Student: The target is a type II toxin-antitoxin system VapC family toxin from an unclassified Moorena.

Target sequence: MRSAIVIAPQNLIELWNVCTRPSKNNGLGFTLSQTKAEIDRLKRLFVFIPDTHKIYSEWEKLVTIYEVKGVKVHDARLVAFMKVHDLSHILSFNIRDFRRFGDEVIPVHPKDIFDTTE

Starting nanobody, numbered sequentially: EVQLVESGGGLVQAGGSLRLSCVASGITIGNHAIAWYRQPPGNERDWVATIYKEATFYADSVKGRFTVSRDNAKNTLYLQMNSLEPEDTATYYCWDQLNSIWGQGTLVTVSS

Predicted complex (target, then binder):
Amino acid sequence: MRSAIVIAPQNLIELWNVCTRPSKNNGLGFTLSQTKAEIDRLKRLFVFIPDTHKIYSEWEKLVTIYEVKGVKVHDARLVAFMKVHDLSHILSFNIRDFRRFGDEVIPVHPKDIFDTTE
Amino acid sequence: EVQLVESGGGLVQAGGSLRLSCVASGITIGNHAIAWYRQPPGNERDWVATIYKEATFYADSVKGRFTVSRDNAKNTLYLQMNSLEPEDTATYYCWDQLNSIWGQGTLVTVSS
Repeated sequence: MRSAIVIAPQNLIELWNVCTRPSKNNGLGFTLSQTKAEIDRLKRLFVFIPDTHKIYSEWEKLVTIYEVKGVKVHDARLVAFMKVHDLSHILSFNIRDFRRFGDEVIPVHPKDIFDTTE
Repeated sequence: EVQLVESGGGLVQAGGSLRLSCVASGITIGNHAIAWYRQPPGNERDWVATIYKEATFYADSVKGRFTVSRDNAKNTLYLQMNSLEPEDTATYYCWDQLNSIWGQGTLVTVSS
């Protein structure tokens, strides 16, 4: 199962959020031009696959089965995306939150990808 | 300038086959993720398939029936469509991921 690593719309949306948020608010304080450059870099490294209509129903099943609450529902949405597209690896800044889903996905932090690209 | 031009659309009976082409200029098609989308009449564009290097990805509705491929020498992306159904009727577009550039589309009509 060695394939290109996939990036979801949610990953890019969250990156934009983090990039443009002021440094004092735990962001990077990037200009829009700098943020676009980071998006372009991800587009060179990963394959973008869009959301589909099945993701919501899969998400609803996951949050019900695993009793997901609060902001962690967004992590469940990424898992739903992966299940719908039959993907094994998921990009997340918050790897620990995915352990409740067992062996269904393998969380990968973006820094681990960038730090180990050889 | 990046430009994508689709061709190969037409009228086909259910169960039939068509091969669509997307000729690229301004990019080298093998170095970028390129996708097929389709827009059924009166509806939004739906993702169909993506190819990047050796990896291919397909929407559930077309798995097993459609195959995406490329010819790097001709800088051309292909979509082989088999076992066509009336629900496959749409304008088909190719999309370059890096530049967010769309082609102008080619119409496929599948009659029952």

All structures and binding outcomes here come from prediction, not measurement.

I only have budget for improvements. Does the candidate with isoleucine in place of Ala55 and methionine in place of Trp95 qualify?

Tutor: It doesn't; predicted binding falls. In CDR2, Ala55 grazes the target's Ala4, and in CDR3, Trp95 rests against its Phe48. The candidate has no reliable pose, so crowding or lost aromatic contact is only a guess.

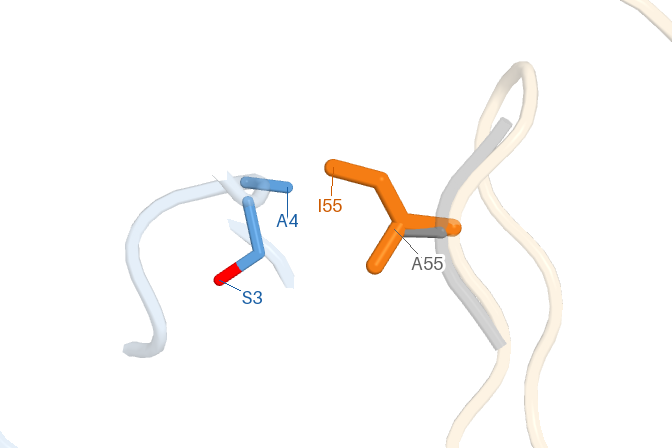
Isoleucine at binder position 55 near target Ser3 and Ala4, overlaid on the earlier pose, with old side chains gray, new ones orange and target residues blue. These views use one predicted model apiece and draw its polar contacts as dashes; the description keeps to bonds found in a majority of the models.

Student: True or false: lysine in place of Thr50, leucine in place of Gln97 and tyrosine in place of Leu98 would boost affinity.

Tutor: False; predicted affinity drops sharply, leaving no dependable pose. CDR2's Thr50 touches target Ile49, and CDR3's Leu98 touches target Arg44. Gln97 hydrogen-bonds to the target backbone at Lys43, Phe46 and Phe48, which leucine's side chain cannot do.

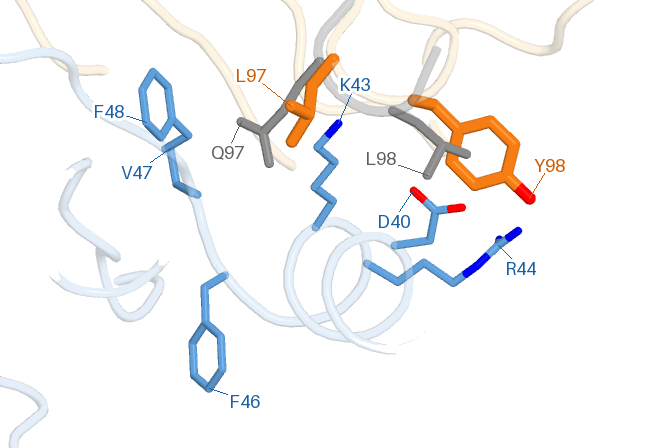
Leucine 97 and tyrosine 98 overlaid near target Lys43, Arg44, Phe46 and Phe48.

Student: Does methionine in place of Tyr52, with tyrosine in place of Lys53 and isoleucine in place of Leu98, lose affinity?

Tutor: No, it gains predicted affinity and becomes the best design so far. CDR2's Met52 keeps the contact with target Val47, and Ile98 the one with Arg44. Where Lys53 had no steady partner, tyrosine lies against target Arg2 and hydrogen-bonds to it. That may help, though the replacements share the credit.

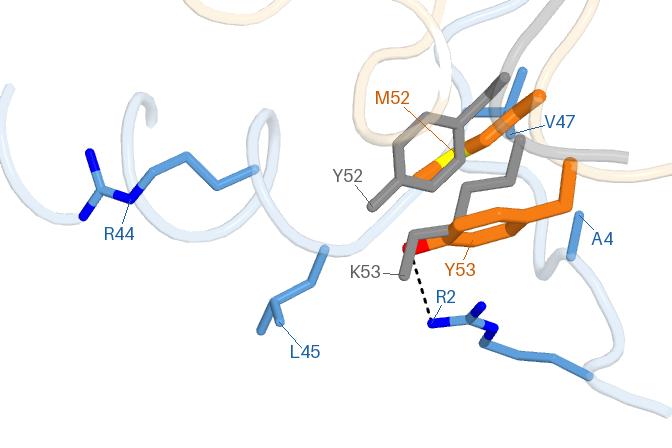
Methionine 52 and tyrosine 53 near target Arg2 and Val47.

Student: Beneficial, detrimental or neutral: asparagine in place of Thr50 and tyrosine in place of Phe57?

Tutor: Detrimental, as modelled. CDR2's Phe57 sits against target Val6, Val47, Ile49 and Leu87. Tyrosine keeps those contacts and bonds to target Ala4's backbone, while Asn50 trades Ile49 for Val47 and a bond to Phe48's backbone. Burying polar groups may cost more than these hydrogen bonds repay.

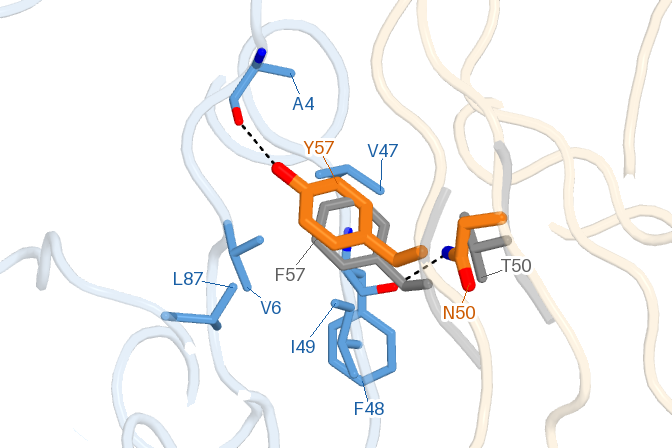
Asparagine 50 and tyrosine 57 near target Ala4, Val47, Phe48 and Ile49.

Student: Is phenylalanine in place of Thr50, aspartate in place of Tyr53 and proline in place of Phe57 worth my budget?

Tutor: No; predicted binding is far weaker, and no trustworthy pose emerges. The rings facing target Arg2 and the hydrophobic patch both disappear, and phenylalanine may be too bulky beside target Ile49.

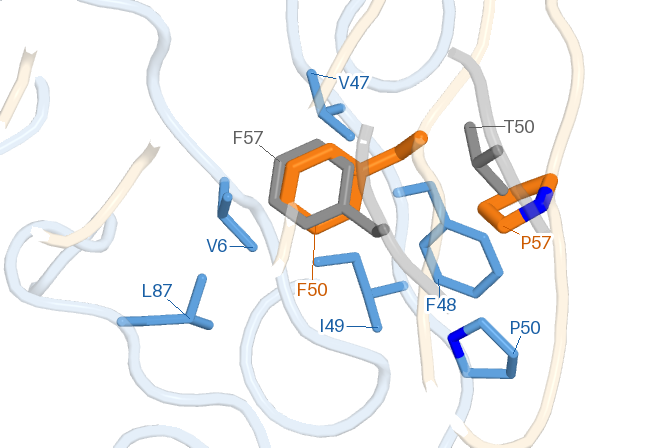
Phenylalanine 50 and proline 57 near target Val6, Val47 and Ile49.

Student: True or false: tryptophan in place of Met52, leucine in place of Phe57 and isoleucine in place of Trp95 would raise affinity.

Tutor: False; computed affinity falls steeply, with no reliable pose. Trp95 now only brushes target Phe48, so I suspect crowding near target Val47 or leucine covering less of Phe57's patch.

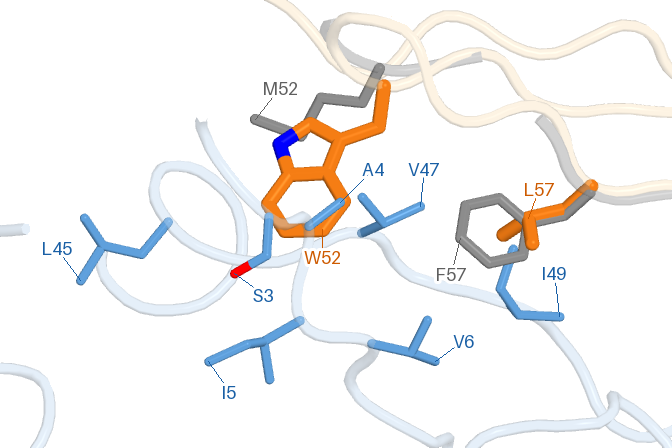
Tryptophan 52 and leucine 57 overlaid near target Val6, Val47 and Ile49.

Student: Do glutamate in place of Tyr53, valine in place of Phe57 and leucine in place of Gln97 cost affinity?

Tutor: Yes, a great deal in the prediction, and the pose is uncertain. Valine is much smaller than phenylalanine, and leucine lacks the amide that grips the target backbone. Either could matter.

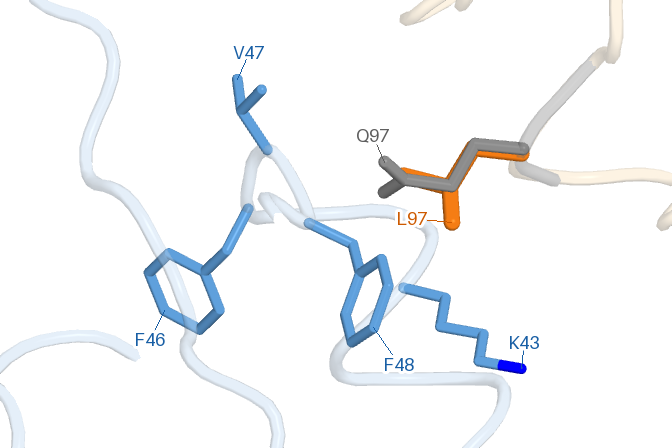
Leucine 97 overlaid near target Lys43, Phe46 and Phe48.

Student: Choose a label for alanine in place of Phe57 and leucine in place of Ile98.

Tutor: Strongly detrimental by prediction, with no dependable pose. Leucine already sat against target Arg44 in the starting design, so the likelier cause is alanine leaving the hydrophobic patch uncovered.

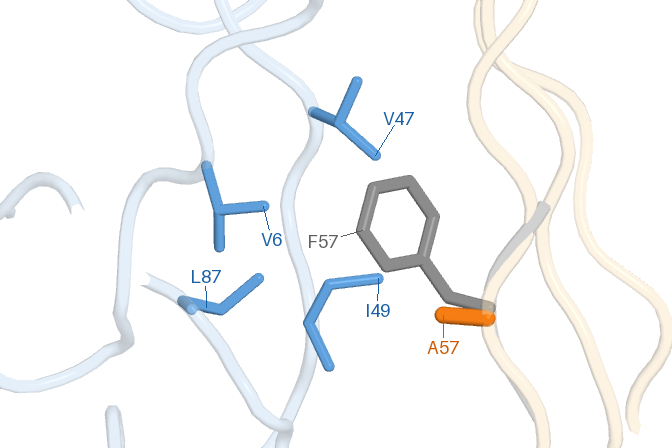
Alanine 57 overlaid near target Val6, Val47, Ile49 and Leu87.

Student: Do tyrosine in place of Thr50, leucine in place of Tyr53 and phenylalanine in place of Ala55 qualify for my budget?

Tutor: They don't; expected binding plunges, and the pose is unreliable. Large rings may not fit where small residues meet target Ile49 and Ala4, and leucine cannot keep the hydrogen bond to target Arg2.

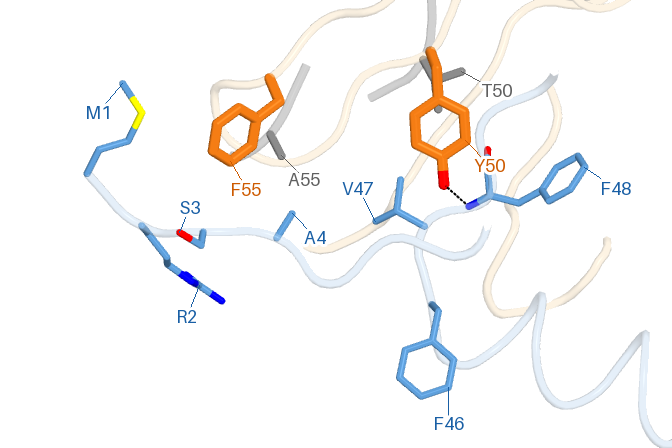
Tyrosine 50 and phenylalanine 55 near target Ala4, Val47 and Phe48.

Student: True or false: glutamate in place of Tyr53, leucine in place of Phe57 and phenylalanine in place of Ile98 would strengthen binding.

Tutor: False; modelled affinity goes down. Glu53 finds no steady partner, despite a charge that might suit target Arg2, and Leu57 retains only Val47 from the patch. Phe98 adds target Asp40, but the binder shifts, and framework Asp60 loses its salt bridge to target Lys54.

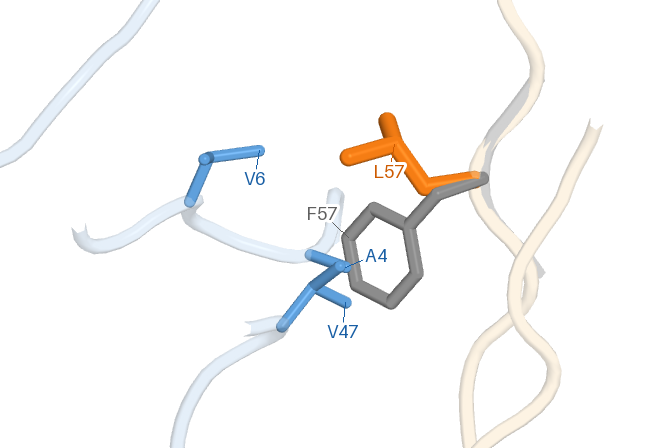
Leucine 57 near target Ala4, Val6 and Val47, with the old binder overlaid on the new pose.

Student: Is affinity lost with leucine in place of Met52, arginine in place of Tyr53 and leucine in place of Ile98?

Tutor: No, predicted affinity is about preserved, so the best design so far stands. Arg53 lets go of target Arg2 and the Asp60 salt bridge disappears, but Leu52 adds target Phe46 and Leu98 adds Asp40, perhaps compensating.

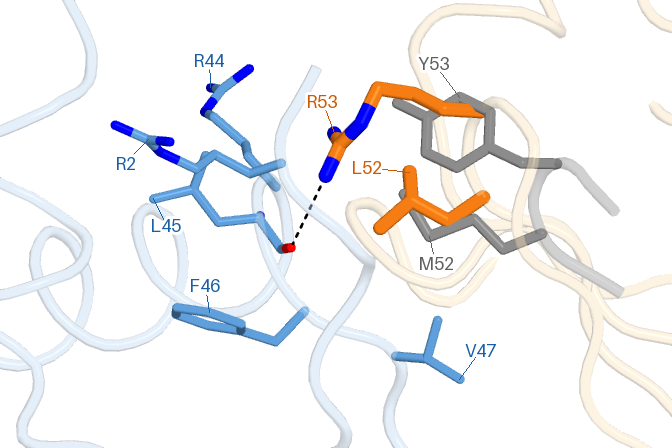
Leucine 52 and arginine 53 near target Arg2, Phe46 and Val47.

Student: Which label fits asparagine in place of Thr50, tyrosine in place of Phe57 and methionine in place of Ile98?

Tutor: Detrimental, computationally. Met98 keeps the contact with target Arg44, and Asn50 and Tyr57 again bond to the target backbone, while Tyr53 loses its bond to target Arg2. Extra polarity beside the patch again seems unhelpful.

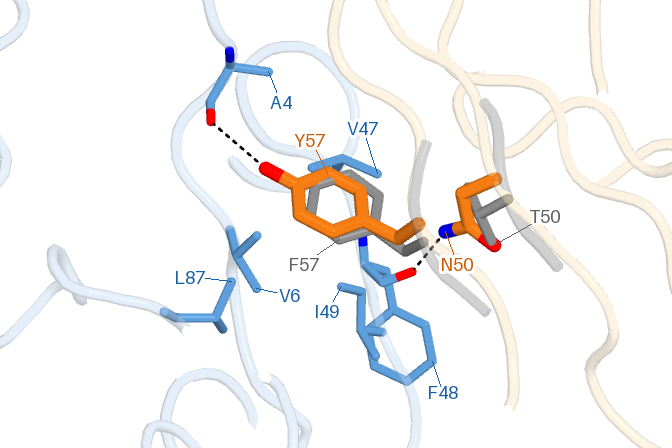
Asparagine 50 and tyrosine 57 near target Ala4, Val47 and Phe48.

Student: Should my budget go to arginine in place of Tyr53 and leucine in place of Ile98?

Tutor: No; predicted binding is roughly flat. Leu98 still meets target Arg44, while Arg53 has no steady contact. Tyrosine's bond to target Arg2 therefore looks dispensable.

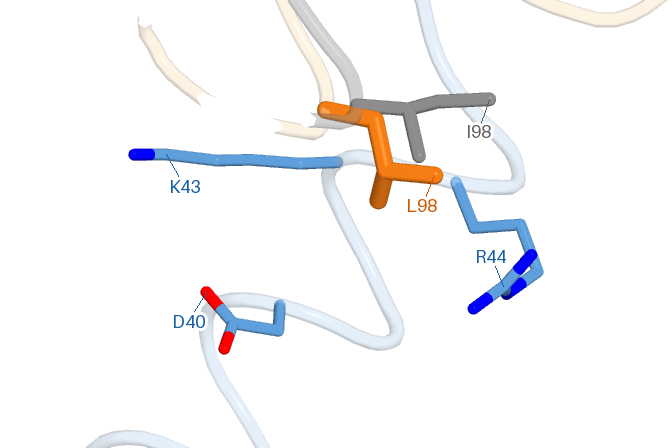
Leucine 98 near target Asp40, Lys43 and Arg44.

Student: True or false: histidine in place of Tyr53, valine in place of Phe57 and histidine in place of Gln97 would boost affinity.

Tutor: False; expected affinity drops heavily, without a credible pose. Histidine can hydrogen-bond, but its ring may not reach the target backbone as glutamine does. Valine at 57 is also suspect.

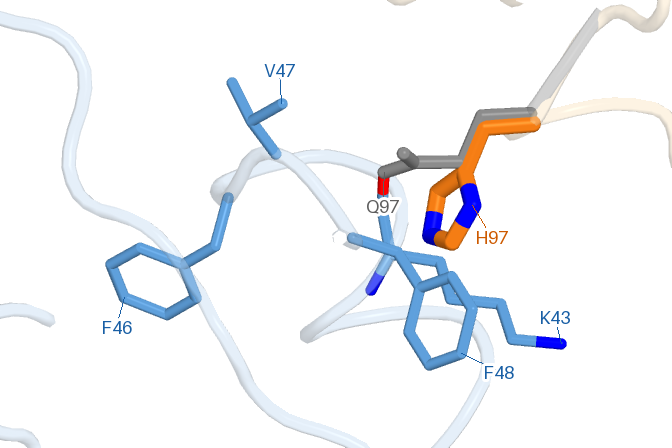
Histidine 97 overlaid near target Lys43, Phe46 and Phe48.

Student: Does leucine in place of Met52, with arginine in place of Tyr53 and tyrosine in place of Phe57, lose affinity?

Tutor: Yes, the predicted loss is large. Leu52 touches target Ala4 and Val47, Arg53 has no steady partner, and the pose shifts. Both were tolerated earlier alongside Leu98, which points toward Tyr57, although it keeps the patch and bonds to Ala4's backbone.

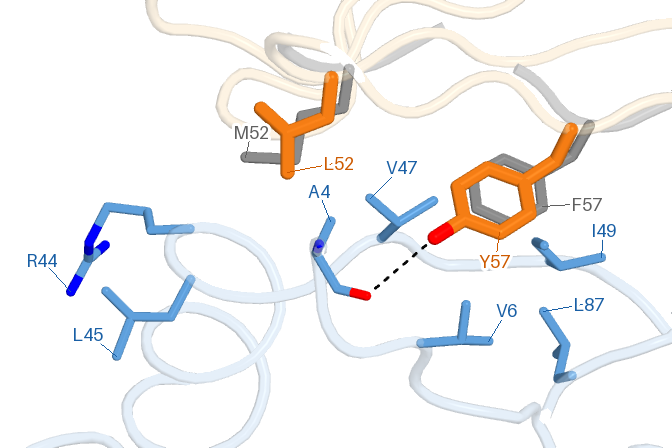
Leucine 52 and tyrosine 57 near target Ala4, Val6 and Val47.

Student: How would you label serine in place of Ala55 and threonine in place of Asn99?

Tutor: Beneficial in the prediction, and both carry forward. Serine stays small but adds a hydrogen bond to target Ala4's backbone, and the binder's Met52 and Tyr53 now touch Ala4 too. CDR3 position 99 has no steady contact either way, so serine is the likelier contributor.

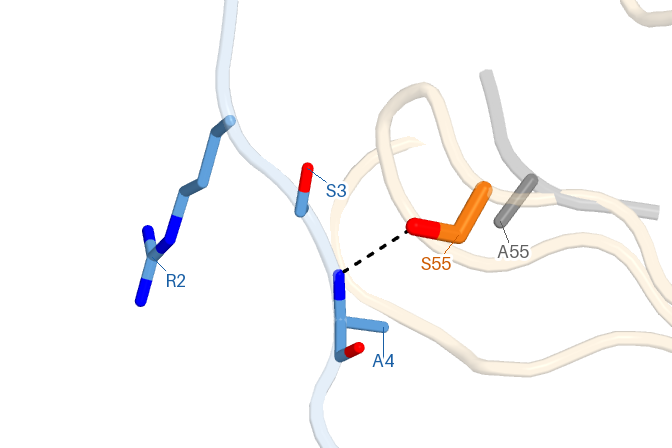
Serine 55 near target Arg2, Ser3 and Ala4.

Student: Do lysine in place of Gly30, arginine in place of His32 and serine in place of Thr50 earn my budget?

Tutor: They do; predicted binding goes up, making this the best design so far. CDR1 positions 30 and 32 have no steady target contact before or after. Ser50 only skims target Val47, Phe48 and Ile49, whereas threonine pressed against Val47 and Ile49. The contacts don't explain the gain.

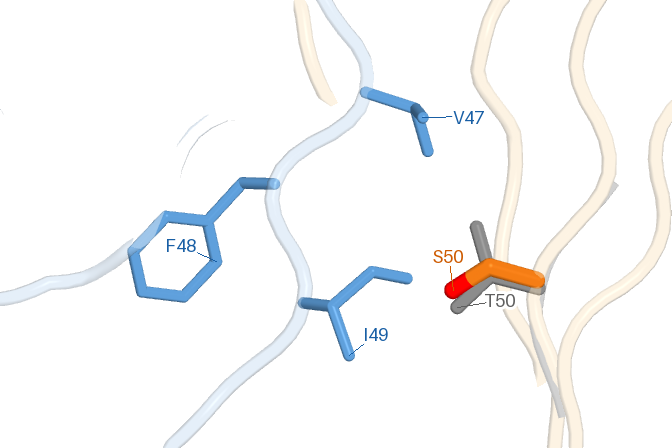
Serine 50 near target Val47, Phe48 and Ile49.

Student: True or false: aspartate in place of Tyr53 and glycine in place of Ser55 would improve affinity.

Tutor: False; computed affinity declines. Both positions lose their hold on the target's Arg2-to-Ala4 stretch, and the binder's Glu54 loses its backbone hydrogen bond with Arg2. The loop probably loosens.

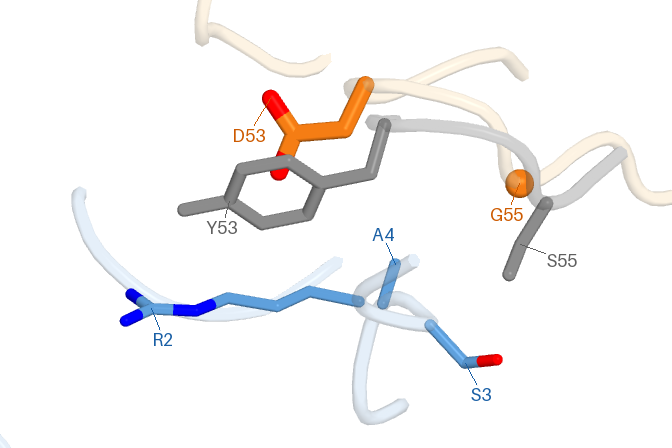
Aspartate 53 and glycine 55 near target Arg2, Ser3 and Ala4.

Student: Which design is best overall?

Tutor: The one carrying Lys30, Arg32, Ser50, Met52, Tyr53, Ser55, Ile98 and Thr99. It is predicted to bind far better than the start, with a confidently modelled interface.

Its sequence: EVQLVESGGGLVQAGGSLRLSCVASGITIKNRAIAWYRQPPGNERDWVASIMYESTFYADSVKGRFTVSRDNAKNTLYLQMNSLEPEDTATYYCWDQITSIWGQGTLVTVSS

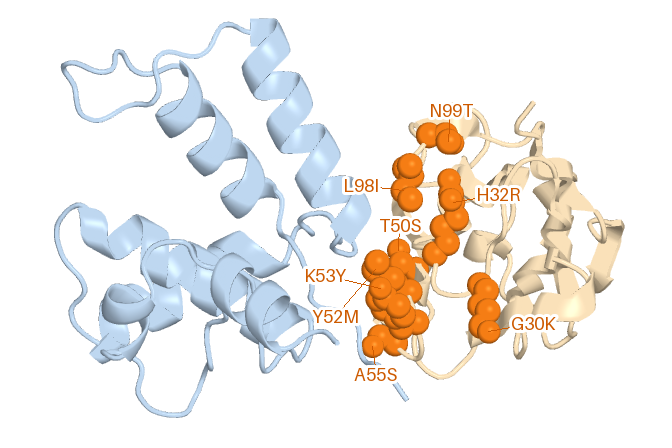
The final complex, target pale blue and binder pale orange, with side chains that differ from the start as orange spheres.

Student: What does this target want from a binder?

Tutor: The predictions favor Phe57 on the target's Val6, Val47, Ile49 and Leu87, and Gln97 bonding to its backbone at Lys43, Phe46 and Phe48. Every candidate replacing either fares worse, though always with other replacements present. Framework Trp47 stays against target Ile49, Pro50 and His85, and Asp60 pairs with Lys54.

They also favor small residues at binder positions 50 and 55, notably serine at 55 bonding to target Ala4. Methionine or leucine suits 52, and isoleucine or leucine suits 98. Tyrosine at 53 engages target Arg2, though arginine is tolerated. Candidates with bulk at 50 or 55, or an acid at 53, are consistently disfavored, and extra hydrogen bonds beside the hydrophobic patch bring no predicted gain.